Mutating a minibinder against a HAD hydrolase

The target is a HAD hydrolase of family IA, variant 1, or possibly one domain of it.

Target sequence: MIKTILFDVDGTIVDTQKVVLSTFKEVIKEYLNANVNINDLAFALGIPGRDAIKHFTNNKVLINKMAKSWSEKASNRVNEDTLFNNISETIKSLSQEGITLGIVTSKTKQEYINEVSHFGLDDYFDVIVTASDTKNHKPNPEPLNFAISKLGVDRTETLYVGDTKYDMLTANAAKVKFALANWGAHEELPEADYQLNNPINLEEIVKG

Starting binder sequence: MDEEELFLEFLREKAEDEEIREKIEELKNFDEFLVEINSELLNEFLEKYGLERSDISQGEQGKVMEEFWEEFQEKYGRR

Computed backbone of the complex, before any changes:
Amino acid sequence: MIKTILFDVDGTIVDTQKVVLSTFKEVIKEYLNANVNINDLAFALGIPGRDAIKHFTNNKVLINKMAKSWSEKASNRVNEDTLFNNISETIKSLSQEGITLGIVTSKTKQEYINEVSHFGLDDYFDVIVTASDTKNHKPNPEPLNFAISKLGVDRTETLYVGDTKYDMLTANAAKVKFALANWGAHEELPEADYQLNNPINLEEIVKG
Amino acid sequence: MDEEELFLEFLREKAEDEEIREKIEELKNFDEFLVEINSELLNEFLEKYGLERSDISQGEQGKVMEEFWEEFQEKYGRR
Repeated sequence: MIKTILFDVDGTIVDTQKVVLSTFKEVIKEYLNANVNINDLAFALGIPGRDAIKHFTNNKVLINKMAKSWSEKASNRVNEDTLFNNISETIKSLSQEGITLGIVTSKTKQEYINEVSHFGLDDYFDVIVTASDTKNHKPNPEPLNFAISKLGVDRTETLYVGDTKYDMLTANAAKVKFALANWGAHEELPEADYQLNNPINLEEIVKG
Repeated sequence: MDEEELFLEFLREKAEDEEIREKIEELKNFDEFLVEINSELLNEFLEKYGLERSDISQGEQGKVMEEFWEEFQEKYGRR
């Protein structure tokens, strides 16, 4: 049935939440001289960054500076990101079962190398498609079509696993089944072909 | 003007082009607009202002695109 699984990275394989929230706390302290509890910042994980900052200030110039600083601080701390629970084990297991695996990410090639390769999973992926590989990007289907073409696989036997609406739209436009990675998602997508609460649920999908 | 405001103004300017307006008018809904047009217009915007993709997040891009889509439907919409 499903013989190929393509994955997004952020929010699907890599958990960026801790770094996103801790750097937001730092920015709030630096620019607003306020000490907020990280637990009070969870609302920020599901909304645009500038909208999260507007919760604390209405000054447009300050919002722009904080958004830029937040992005830079998070980017400088990517080595503190972790894999989601069970991701490494699941990828290794699927590979051993002969499932074709790939990455399709909005990261550039350099970002992928700097931020993801150190987790030691690259050799399990038969293709790694980054934003550097295509002219058009998610939610345009080109990145998925490129991965499918490079692998020479049947799109009707291919699953895309992601955590956002853009990932779902990309899959739908490419005529590929979509699975929502609920362990990383911050929005509900009832139209997804599969709802996954744990990476190990992929084992059930490949069995039929 | 921040990147969100610049992007919205850019989209408004692109809508003045009849060929682009006709392309947008053929689309059924906002999701189709995102799939078909988003990457092209975003790439042109980034190039025009010397910006990187990291200068405007995916969520911020979506917010601007949705606001533009709503304005476009009010001005040129079939309903």

All structures here are computed, and every gain, loss or tie in binding is a prediction rather than a measurement.

The 79-residue binder lays helix 3 along the target's K135 to N140 loop and against K165, Y166 and L169. Helix 1 and helix 4 reach a largely basic patch that includes the target's R50, K54 and K60. This design is the first running best.

1. Relative to the running best, E to Q at position 5 with L to F at position 34 makes a far poorer predicted binder. In helix 1, E5 pairs with the target's K60, while L34 in helix 3 rests on the target's Y166. The mutant has no reliable modelled pose, and either the lost charge or the bulkier ring could be responsible.

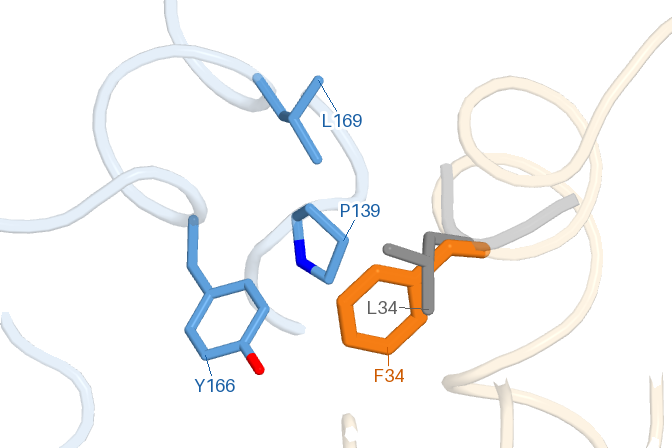
L to F at binder position 34 beside P139, Y166 and L169, with the old side chain gray, the new one orange and target residues blue. The close-ups each come from a single predicted structure, whose polar contacts are dashed; some don't hold up in repeat predictions, and the text doesn't count them.

2. N to S at position 43 with W to Y at position 69 is flagged as a likely affinity loss. S43 in helix 3 keeps the hydrogen bond to the target's K135 backbone, and position 69 in helix 4 has no lasting contact either way. Elsewhere, binder S39 and R53 lose hydrogen bonds to H137, S39 gains N140, and D2 replaces E3 as a partner of R50. This rearrangement may explain the loss.

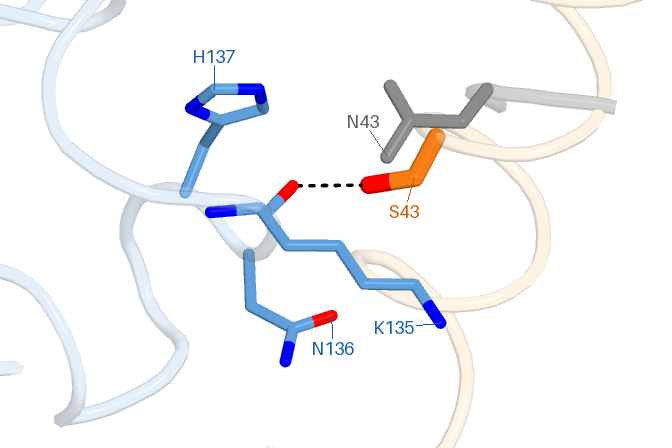
N to S at binder position 43, with target K135, N136 and H137.

3. For D to S at position 31, the predicted call is greatly reduced binding. D31 in helix 3 forms a salt bridge with the target's K165 and touches L169. With the short, neutral serine, no dependable pose emerges, which suggests that this charge pair anchors the binder.

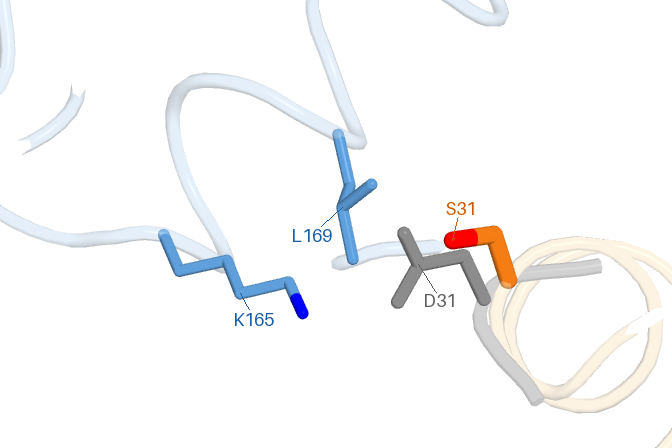
D to S at binder position 31, laid onto the earlier pose, with target K165 and L169.

4. Once E to Y at position 60 is made, the binder is expected to grip more loosely. E60 in helix 4 holds the target's R50 through a salt bridge, a backbone hydrogen bond and packing. Tyrosine keeps only the packing, so the polar bonds probably matter. Binder D2 also leaves N64, and a new salt bridge from E4 to K54 does not appear to compensate.

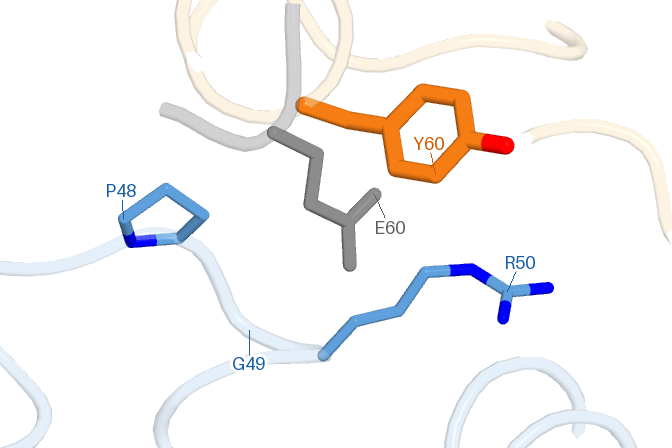
E to Y at binder position 60, with target P48, G49 and R50.

5. Tighter binding is computed for N to M at position 38 with E to K at position 74. N38 in helix 3 only grazes the target's K138, P139 and Y166, whereas the longer, nonpolar methionine settles against Y166. Position 74 in helix 4 stays off the interface. The new packing plausibly outweighs the loss of binder D2's contact with N64 and E3's with R50, though neither mutation is tested alone. Both enter the running best.

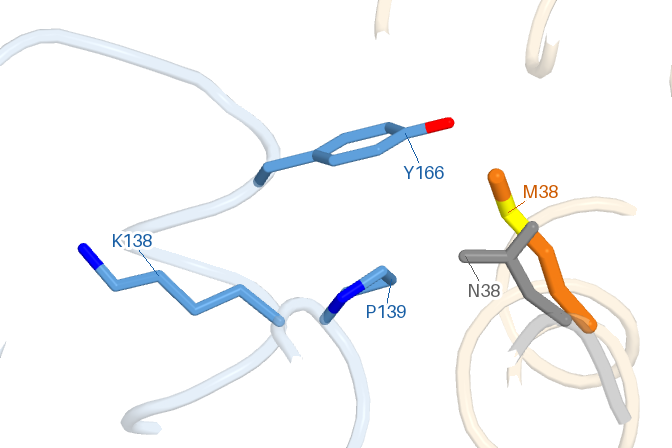
N to M at binder position 38, with target K138, P139 and Y166.

6. The predicted effect of I to F at position 37 is favorable for binding. Neither side chain at this helix 3 position holds the target steadily. However, binder L34 gains packing on L169, M38 gains P139, and E3 recovers its salt bridge with R50. The ring may act indirectly by adjusting how the helix sits. F37 is carried forward.

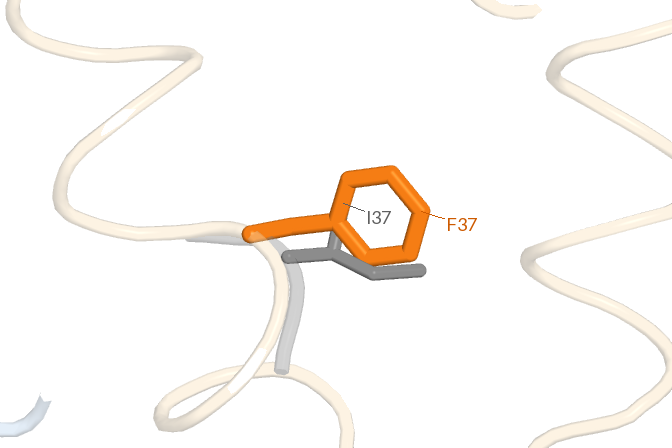
I to F at binder position 37, with no target residue near enough to draw.

7. Against the running best, M to W at position 38 with E to Y at position 60 gives a poorer predicted binder. Tryptophan covers the target's P139 and Y166 as methionine does. Tyrosine touches P48 and R50 but again gives up the polar bonds, while binder E3 loses R50 and S39 loses packing on H137. Since Y60 is unfavorable alone, tryptophan need not be at fault.

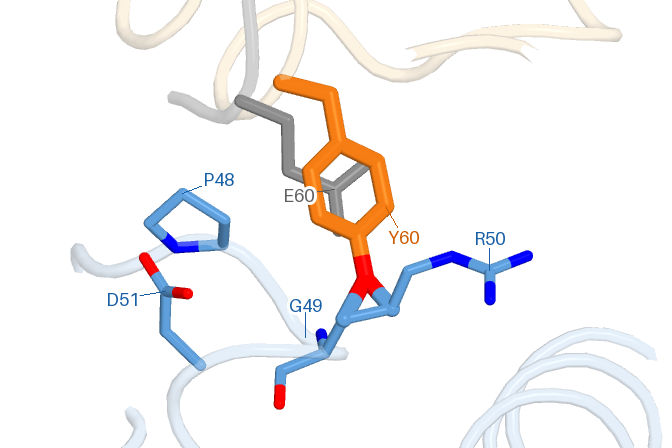
E to Y at binder position 60, with target P48, G49, R50 and D51.

8. L to K at position 34 with E to L at position 60 is flagged as a probable large affinity loss. L34 lies on the target's Y166 and L169, and E60 pairs with R50; the mutant cannot be placed with confidence. Putting a charge on a nonpolar patch and removing one from a salt bridge could each contribute.

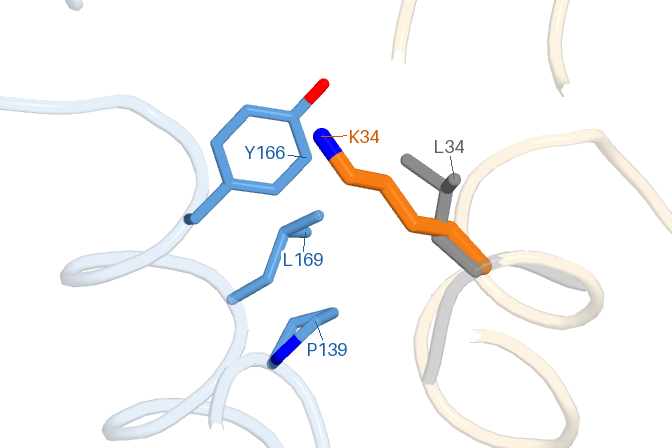
L to K at binder position 34, laid onto the earlier pose, with target P139, Y166 and L169.

9. The prediction for L to N at position 34 with K to Y at position 63 is sharply reduced binding. Again there is no trustworthy pose. Asparagine is a polar substitute for leucine's packing, and tyrosine cannot form the salt bridge from K63, in helix 4, to the target's D51. Removing the like charge near the target's K54 apparently does not make up for this.

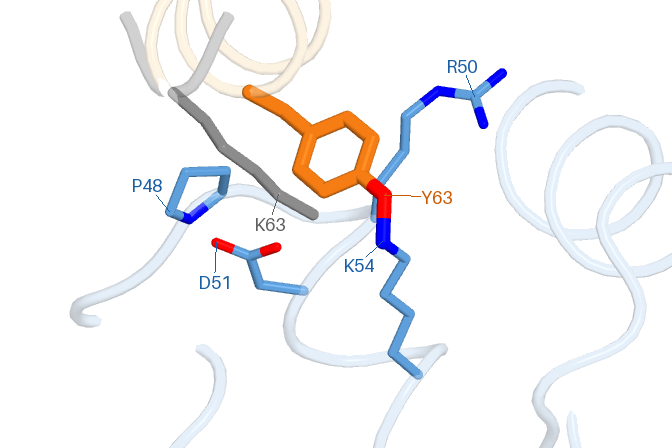
K to Y at binder position 63, with target P48, R50, D51 and K54.

10. With S to Y at position 39 and K to H at position 63, the modelled grip is far looser. S39 in helix 3 nestles against the target's N136 and H137 and bonds to the H137 backbone. Tyrosine instead spans H137 to P139 and bonds to the K138 backbone. H63 only brushes D51, and binder E3 loses R50. The lost salt bridges or the larger residue against the loop may be the cause.

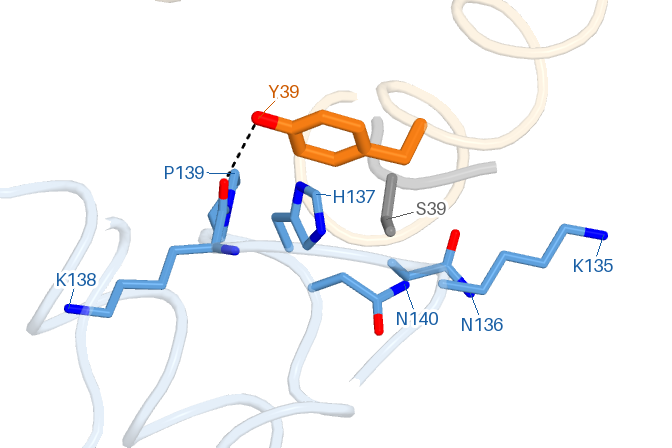
S to Y at binder position 39, with target K135 through N140.

11. Computation gives tighter binding for K to R at position 23 with L to F at position 42. These positions, in helix 2 and helix 3 respectively, have no persistent target contact before or after. Binder Q58 in helix 4 gains a hydrogen bond to the target's K138 backbone, suggesting an indirect effect that cannot be assigned to either mutation. Both join the running best.

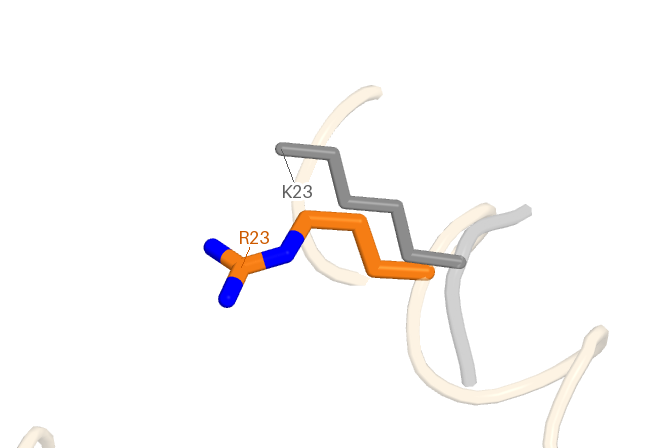
K to R at binder position 23, with no target residue near enough to draw.

12. E to L at position 4 with E to Q at position 60 is predicted to be unfavorable for binding. Position 4 in helix 1 leans on the target's R50 either way. Q60 resembles glutamate in shape but is neutral, and it scarcely reaches P48 and R50. Although binder K63 is no longer close to K54, the missing charge at position 60 likely dominates.

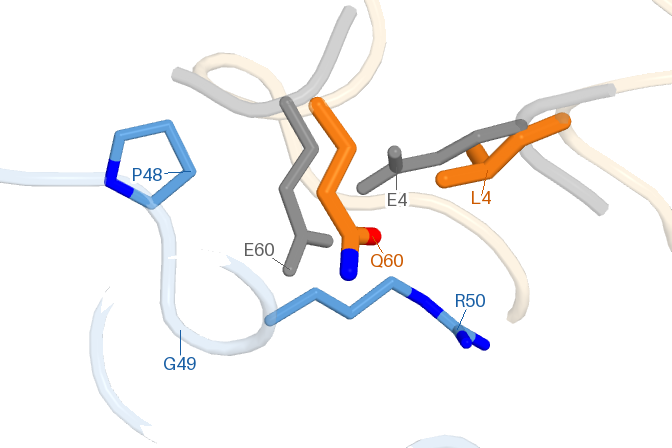
E to Q at binder position 60 and E to L at position 4, with target P48, G49 and R50.

13. Compared with the running best, D to A at position 55 makes a roughly equivalent predicted binder. This loop aspartate only skims the target's R50 and K68, and alanine still skims R50. A charge that is merely nearby seems to add little. The running best keeps D55.

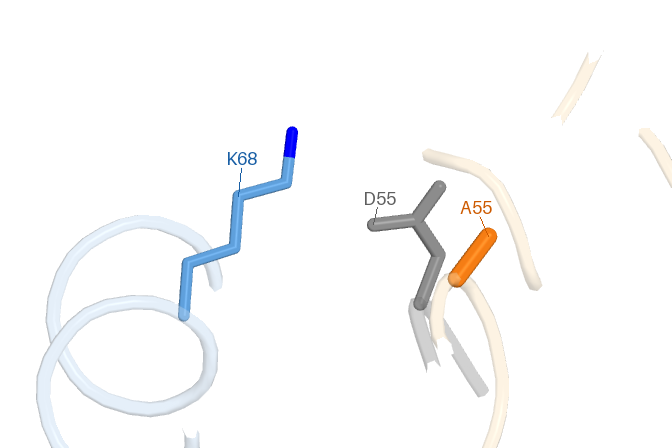
D to A at binder position 55, with target K68.

14. E to D at position 5 with E to K at position 26 is flagged as probably making little difference to affinity. The shorter acid preserves the salt bridge with the target's K60, and position 26 in helix 2 remains clear of the target. Neither mutation is kept.

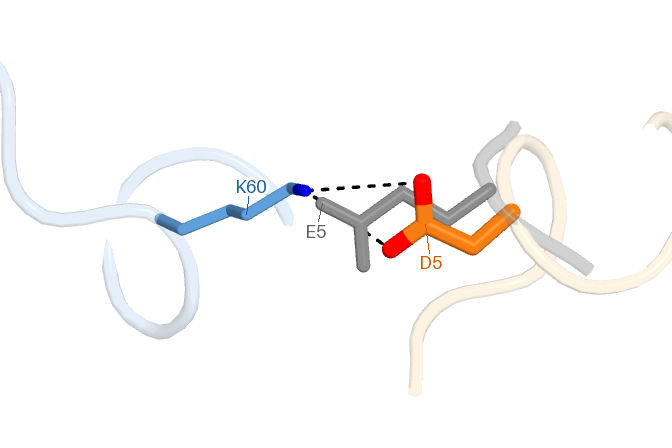
E to D at binder position 5, with target K60.

15. For Q to F at position 58 with E to D at position 60, the predicted call is reduced binding. F58 still lies on the target's Y166, but its ring cannot hydrogen-bond to the K138 backbone. D60 retains the bonds to R50 yet loses P48. Either loss could explain the result.

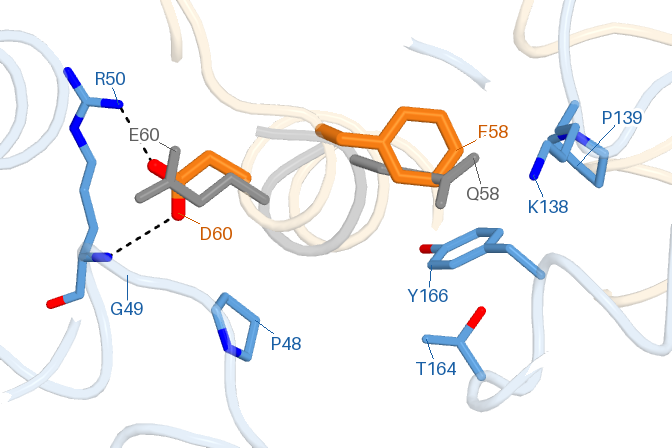
E to D at binder position 60 and Q to F at position 58, with target P48, G49, R50, K138, P139, T164 and Y166.

16. After V to H at position 35 and M to I at position 38, the binder is expected to grip far more loosely. In helix 3, V35 sits against the target's A173, and M38 against P139 and Y166. The mutant has no convincing pose. A larger, polar histidine or a branched isoleucine might each spoil this close fit.

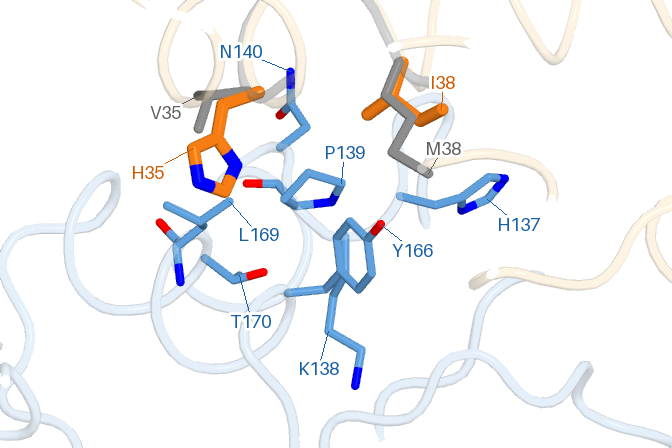
V to H at binder position 35 and M to I at position 38, laid onto the earlier pose, with target H137 through N140, Y166, L169 and T170.

The best design overall is mutant 11, which carries R23, F37, M38, F42 and K74. It is predicted to bind far better than the start, with a confidently modelled interface.

Final binder sequence: MDEEELFLEFLREKAEDEEIRERIEELKNFDEFLVEFMSELFNEFLEKYGLERSDISQGEQGKVMEEFWEEFQKKYGRR

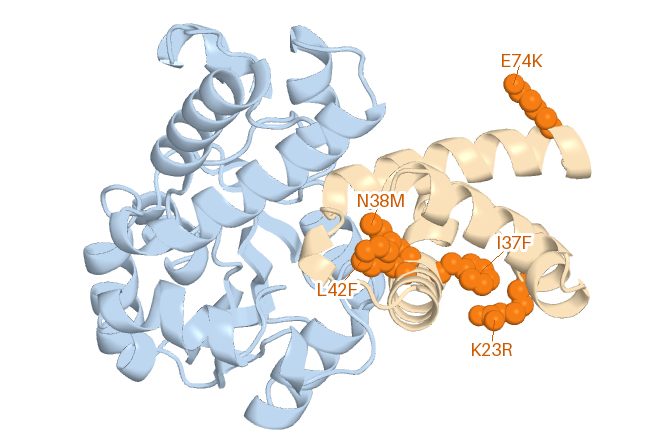
The final complex, with the target pale blue, the binder pale orange and side chains that differ from the start as orange spheres.

For this target, the predictions favor nonpolar packing flanked by complementary charges. The clearest needs are acids at binder positions 31 and 60, facing the target's K165 and R50; serine at 31 and tyrosine at 60 are each unfavorable alone. Mutants with several changes also point to an acid at 5 for K60 and lysine at 63 for D51.

Binder L34, V35 and M38 cover the target's L169, A173, P139 and Y166, while polar S39, N43 and Q58 bond to its loop backbone. Phenylalanine at 37, and perhaps at 42, appears to help from outside the interface. The predictions argue against neutralizing the anchoring charges and, less certainly because these mutations come in pairs, against polar or bulky replacements at 34 and 35 or a large ring at 39.